# Shaping an antibody Fv against a helical face of LepA

The surface covered by this antibody Fv was a largely helical patch of the GTP-binding protein LepA from Bacteroidota, bordered by a strand and a loop. Every structure and every verdict on binding below came from computation, and none from experiment.

Target sequence: MTTYIAQFTAKHQILQVEQNSIFIWRQESGAIDTSLLEDKIKRESALHFYELVAGEDYDINQEDILVTIEKTQAFSG

Starting Fv: VH: QVQLVQSGAEVKKPGASVKVSCKASGYTGAYYIVHWVRQAPGQGLEWMGYIRVNRKFRKYNEKFKGKATMTSDTSASTAYMELSSLRSDDTAVYYCARGEQNELLISIYWGQGTTVTVSS VL: DIVMTQSPSTLSASVGDRVTITCKASQSVKIFLAWYQQKPGKAPKLLISDDNSEQSGVPSRFSGSGSGTEFTLTISSLQPDDFATYFCQQLYYRSLTFGQGTKLEIK

Predicted structure:
Amino acid sequence: MTTYIAQFTAKHQILQVEQNSIFIWRQESGAIDTSLLEDKIKRESALHFYELVAGEDYDINQEDILVTIEKTQAFSG
Amino acid sequence: QVQLVQSGAEVKKPGASVKVSCKASGYTGAYYIVHWVRQAPGQGLEWMGYIRVNRKFRKYNEKFKGKATMTSDTSASTAYMELSSLRSDDTAVYYCARGEQNELLISIYWGQGTTVTVSS
Amino acid sequence: DIVMTQSPSTLSASVGDRVTITCKASQSVKIFLAWYQQKPGKAPKLLISDDNSEQSGVPSRFSGSGSGTEFTLTISSLQPDDFATYFCQQLYYRSLTFGQGTKLEIK
């Protein structure tokens, strides 16, 4: 099992809010499934955005979030 | 290596309130979510909601809005859930659960459960 | 709200059997579905994470598969310790809905 870090930007295309953060996960060393990683980041960013706007009774649709993965790094753990 | 320890069993009469506690020990990280899950006798699991402890943000399952109130005390590493206006059908085991810091929605660590019995 | 339906509700099987438990979502949850094992009087235990990966310390005979609306938990060779109730939970929509459970009993 290897620890990975992804630096990402997530932007809600309608609300125009943005998150710049890191996503940390563990997997067997090897190829990164980028599509799966983006989906995981979208889900976490949707939670983040929902908490930012919850008082406005606005539901966050994950399909409105664009994720850009800037960099990934592996660390032996 | 997080442990969640819940308060002990409670017996209440209809109309009363109960407050269940969930204390975390071990490393808890800077940002985390505590979920509450109900299991009535012989029944399945029902997700009740979550609280993001350090932001005090709360999301309730619609079924439990007005029934449950989730709070936290970050200095004590403790989350609470209060049930108001208890009825006999609130009799259940109540669990707290959480994930790792970066796995906020999944329930990796579970408390031992708190049995709440509501009877006349 | 999203409905999570497990089948079968009860399954009787013998040690050594291969068993399959299905969870169906009323709408796509992509890959984001977890599986839990619960024994009487105990808290649930996570078996399969919401990317079909096995949780650390879970025996390799447990496996999860599926995406979208249909998911399967498979036990390749049933052991005595595996007789329990199994729950799926979707983690895509914020309602975080559990399935109703599948009780796995000794035949």

HC and LC mark residues of the binder's heavy and light chains, numbered sequentially along each chain. In the starting model, the LC loops lay over target Leu36, Asp39, Lys40 and Arg43, while HC CDR-H2 covered target Leu47, Tyr50 and Glu51. Each candidate was made from the best design so far, called the template.

## CDR-L1 and the charged stretch of helix

LC p.Phe32Leu was a probable impairment of binding, and a large one. The phenylalanine had rested against target Asp39, Lys40 and Arg43. The leucine candidate could not be placed reliably on the target, so there were no new contacts to explain the loss.

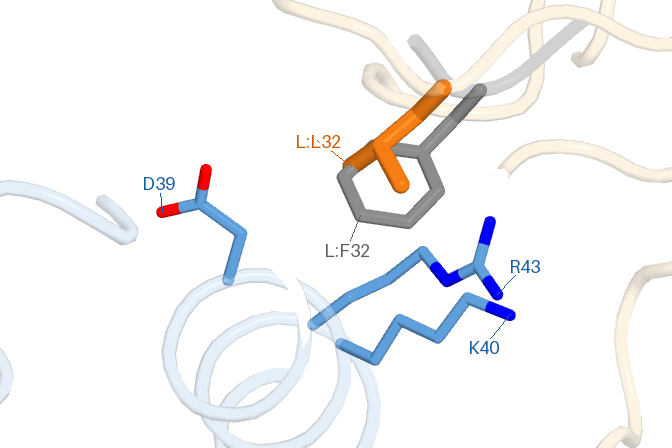
LC p.Phe32Leu, with the old side chain in gray, the new one in orange, and target Asp39, Lys40 and Arg43 in blue. Dashes in these pictures mark polar contacts in a single prediction; some don't hold up in repeat predictions, and the text doesn't count them.

Swapped into the template, LC p.Lys30Tyr was predicted to impair binding severely. The lysine had formed salt bridges with target Asp39 and Glu63, which a neutral tyrosine cannot do. Losing that charge pairing was a plausible cause, although the new complex was too uncertain to inspect.

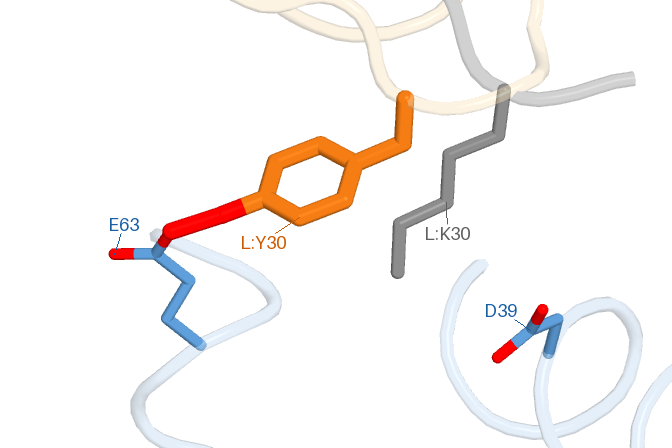
LC p.Lys30Tyr beside target Asp39 and Glu63.

## The central helix, from target Arg43 to Glu51

Predicted affinity after HC p.Tyr50Ile and HC p.Phe57Gln stood below that of the template. HC Tyr50 had leaned on target Leu47 and hydrogen-bonded to target Glu51, while HC Phe57 had covered target Tyr50 and Glu51. Removing both rings may have thinned the packing, but no dependable arrangement emerged, and neither change could be blamed alone.

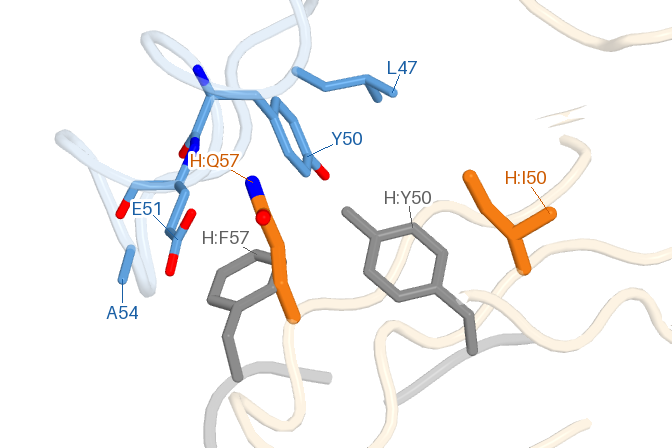
HC p.Tyr50Ile and HC p.Phe57Gln with target Leu47, Tyr50, Glu51 and Ala54.

Engineered into the template, HC p.Glu103Asp and LC p.Leu91Thr tightened modelled binding. LC Thr91 kept the leucine's backbone hydrogen bond to target Arg43 and added one through its hydroxyl. HC Asp103 only grazed target Arg43 and Glu44, where the glutamate had made no lasting contact. The added hydrogen bond was the more obvious explanation, though the changes were not tested apart. Both were carried forward.

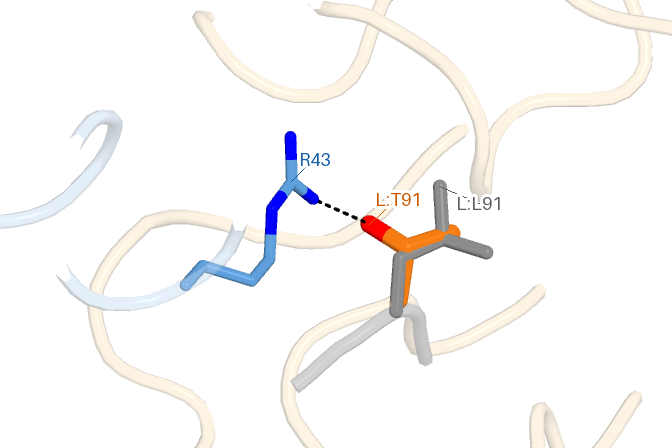
LC p.Leu91Thr next to target Arg43.

HC p.Tyr50Arg with LC p.Asp50Glu amounted to a probable large impairment. HC Tyr50 had touched target Leu47 and bonded to target Glu51, and LC Asp50 had formed a salt bridge with target Arg43. A charge beside the leucine or an overlong acid could each have disturbed the fit, but without a trustworthy model the cause stayed open.

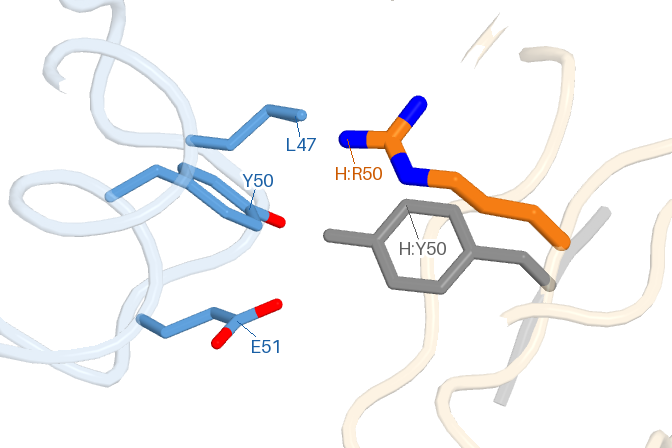
HC p.Tyr50Arg with target Leu47, Tyr50 and Glu51.

Introduced into the template, HC p.Arg52Glu weakened computed binding. The arginine had made a salt bridge with target Glu51, which the new glutamate scarcely reached. HC Tyr50 also lost its packing against target Leu47 and its hydrogen bond to Glu51, although LC Arg94 gained contact with that leucine. Repulsion between the two acids probably unsettled the area.

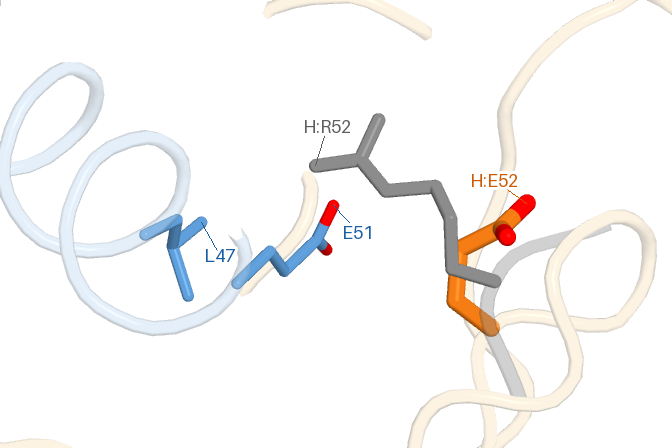
HC p.Arg52Glu near target Leu47 and Glu51.

Expected affinity after LC p.Arg94Leu stood above that of the template. The arginine had lain against target Tyr50 alone, whereas leucine reached target Ala46, Leu47 and Tyr50, a nonpolar patch that likely suited it better. Elsewhere, HC Lys65 gained a salt bridge to target Asp57, while HC Phe57 and HC Asn102 lost packing against target Tyr50 and Phe23, respectively. This candidate became the template.

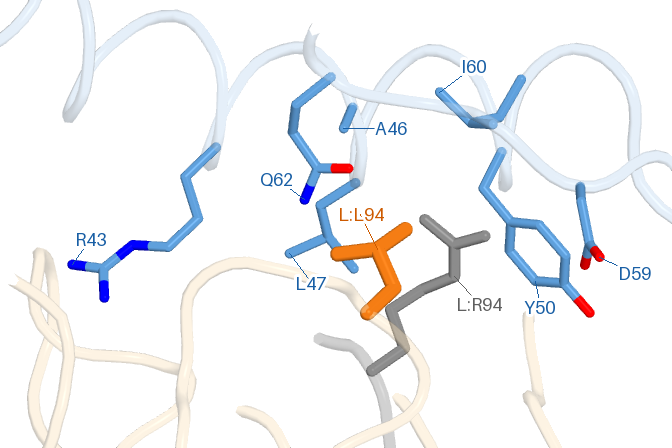
LC p.Arg94Leu among target residues including Ala46, Leu47 and Tyr50.

Built into the template, HC p.Arg52Asn and HC p.Asn102Gly preserved predicted binding. HC Asn52 hydrogen-bonded to target Glu51, and HC Arg55 took over the salt bridge. HC Gly102 gave up a hydrogen bond to the backbone of target Ile24, but HC Gln101 settled against that residue and HC Asp103 paired with target Lys40. Some packing at target Ala46 and Leu47 disappeared. Gains and losses seemed to cancel, and neither change was kept.

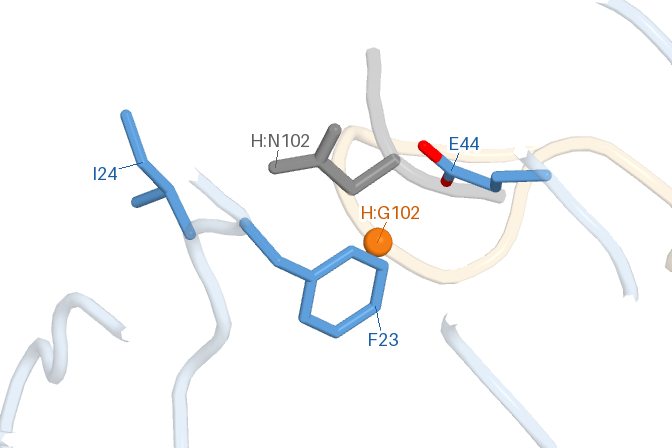
HC p.Asn102Gly with target Phe23, Ile24 and Glu44.

## The light-chain contacts and the rim

LC p.Ile31Val with LC p.Phe32Trp was a probable impairment of large size. Valine brushed target Leu36 as lightly as isoleucine had. Tryptophan kept the phenylalanine's partners, reached target Leu36 and hydrogen-bonded to target Asp39, while LC Lys30 lost its packing against that aspartate. The bigger ring may have crowded its neighbour, but the contacts alone did not explain so great a fall.

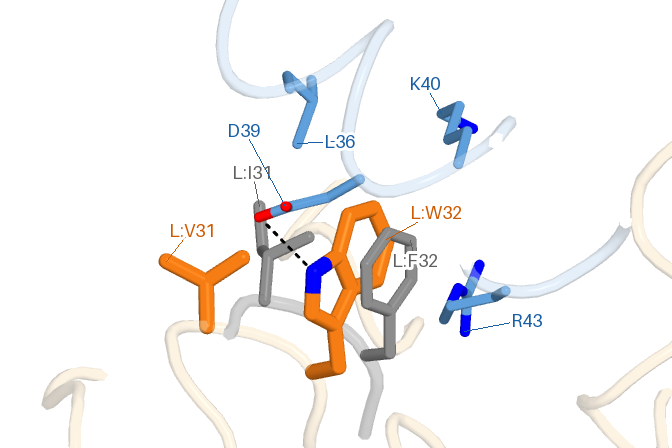
LC p.Ile31Val and LC p.Phe32Trp against target Leu36, Asp39, Lys40 and Arg43.

Swapped into the template, LC p.Phe32Trp and LC p.Thr91Asp sharply impaired modelled binding. The aspartate replaced the threonine's hydrogen bonds to target Arg43 with a salt bridge. Despite some new HC contacts, LC Leu94 slipped off target Ala46, and LC Lys30 again lost its packing against target Asp39. That recurrence cast suspicion on tryptophan, though it was never tried alone.

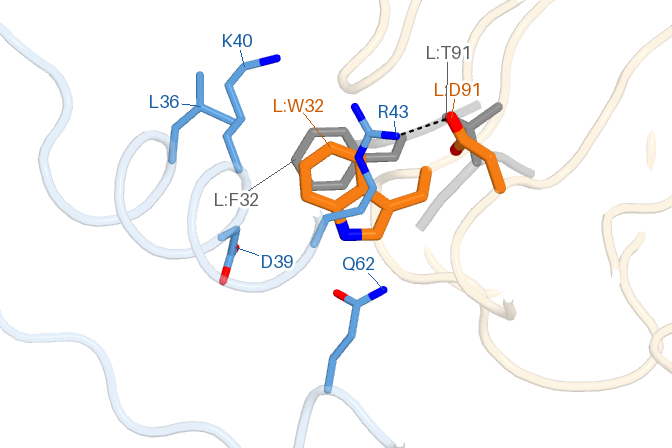
LC p.Phe32Trp and LC p.Thr91Asp with target Leu36, Asp39, Lys40, Arg43 and Gln62.

Computed affinity after HC p.Arg58Thr and LC p.Tyr93Ser stood about level with that of the template. HC Arg58 had only skimmed target Tyr50, as LC Tyr93 had target Asn61, Gln62 and Glu63. Neither replacement held a stable contact, which suggested that these rim side chains contributed little. The template was retained.

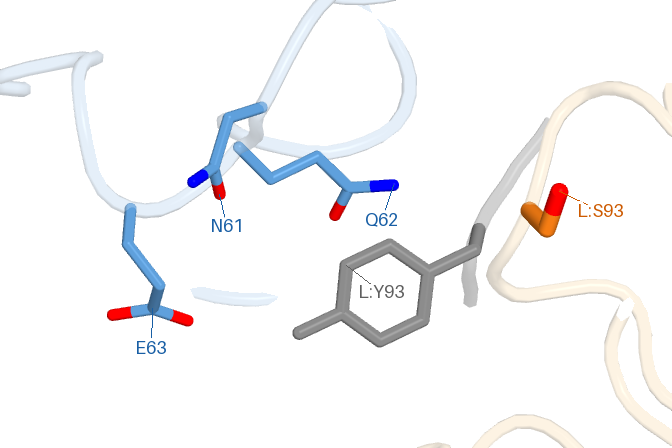
LC p.Tyr93Ser beside target Asn61, Gln62 and Glu63.

Engineered into the template, LC p.Thr91Ser was predicted to preserve binding. Serine made the same backbone and side-chain hydrogen bonds to target Arg43, so the threonine's methyl group appeared dispensable. With no clear gain, threonine stayed.

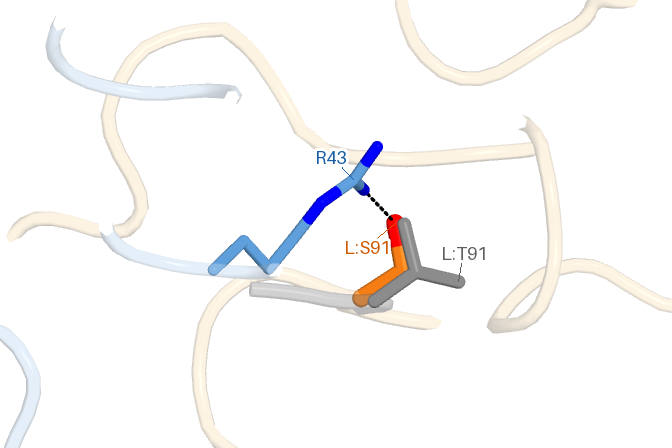
LC p.Thr91Ser next to target Arg43.

LC p.Phe32Leu, tried again on the current template, was a probable improvement. Leucine lay against target Asp39, Lys40 and Arg43 as the ring had, and LC Asp50 gained a salt bridge to target Lys40, perhaps because the smaller side chain left room. The same change had fared very badly in the starting Fv, so its effect evidently depended on one or more of the changes adopted since. It was carried forward.

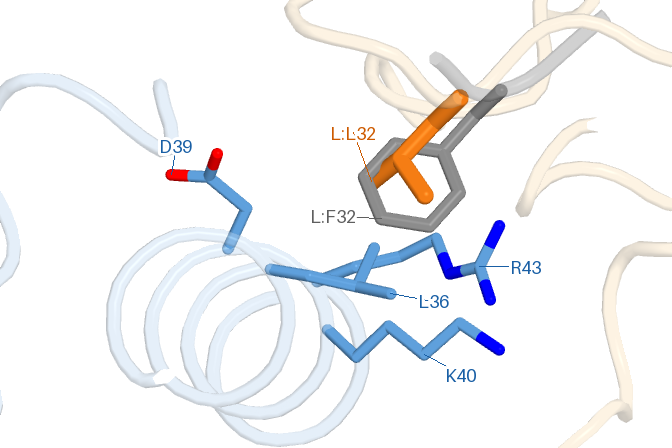
LC p.Phe32Leu with target Leu36, Asp39, Lys40 and Arg43.

## The heavy chain over target Leu47 and Glu51

Placed in the template, HC p.Ile33Glu impaired predicted binding. Isoleucine had nestled against target Leu47, which glutamate hardly met. The hydrogen bond from HC Tyr50 and the packing of HC Arg52 at target Glu51 were lost, as was the contact of LC Leu32 with target Arg43. A carboxylate probably suited neither the nonpolar leucine nor the nearby acid.

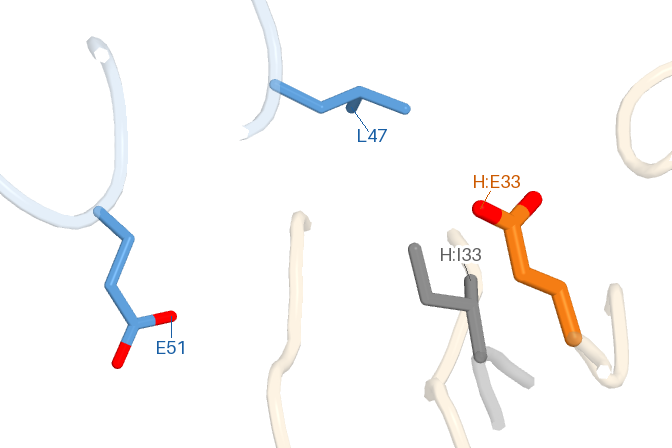
HC p.Ile33Glu near target Leu47 and Glu51.

Modelled affinity after HC p.Arg52His stood roughly level with that of the template. Histidine made no persistent contact, and HC Tyr50 lost its hydrogen bond to target Glu51. In apparent compensation, HC Arg55 again supplied the salt bridge, HC Leu105 met target Leu47, and HC Lys65 bonded to the backbone of target Glu56. The change was not adopted.

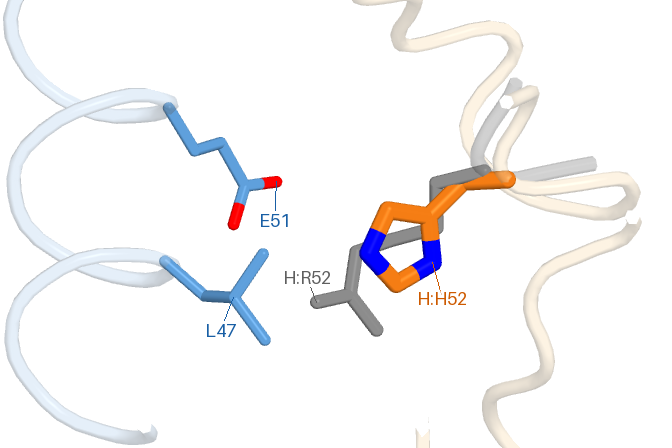
HC p.Arg52His near target Leu47 and Glu51.

## The whole interface

The best design combined HC p.Glu103Asp with LC p.Phe32Leu, LC p.Leu91Thr and LC p.Arg94Leu. It was predicted to bind far better than the starting Fv, with moderate confidence in the modelled interface.

Final Fv: VH: QVQLVQSGAEVKKPGASVKVSCKASGYTGAYYIVHWVRQAPGQGLEWMGYIRVNRKFRKYNEKFKGKATMTSDTSASTAYMELSSLRSDDTAVYYCARGEQNDLLISIYWGQGTTVTVSS VL: DIVMTQSPSTLSASVGDRVTITCKASQSVKILLAWYQQKPGKAPKLLISDDNSEQSGVPSRFSGSGSGTEFTLTISSLQPDDFATYFCQQTYYLSLTFGQGTKLEIK

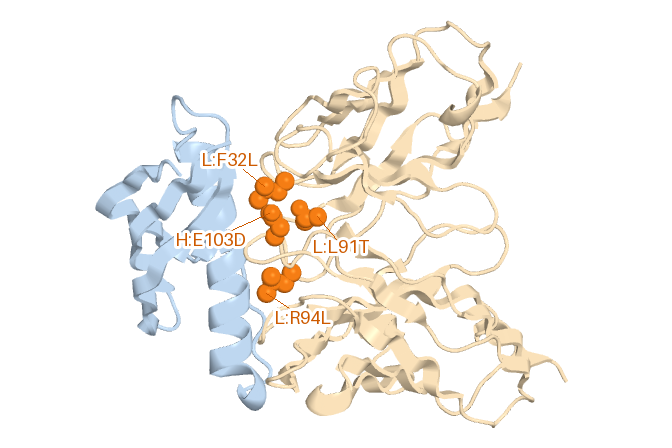
The final complex, with the target in pale blue, the binder in pale orange, and side chains that differ from the start as orange spheres.

Over the charged stretch of helix, the predictions favored complementary partners: a lysine at LC 30 for target Asp39 and Glu63, an aspartate at LC 50 for target Lys40 and Arg43, and a small hydroxyl side chain at LC 91 for that same arginine. At LC 32 they preferred leucine to phenylalanine, but only once the other adopted changes were present.

Around target Ala46, Leu47 and Tyr50, they favored aliphatic side chains at LC 94 and HC 33, with tyrosine retained at HC 50. Target Glu51 appeared to want a positive partner, which could come from either HC 52 or HC 55.

The predictions argued against acids at HC 33 and HC 52 and against tyrosine in place of LC Lys30. Tryptophan at LC 32 and replacement of HC Tyr50 also looked worth avoiding, although that evidence came only from paired changes.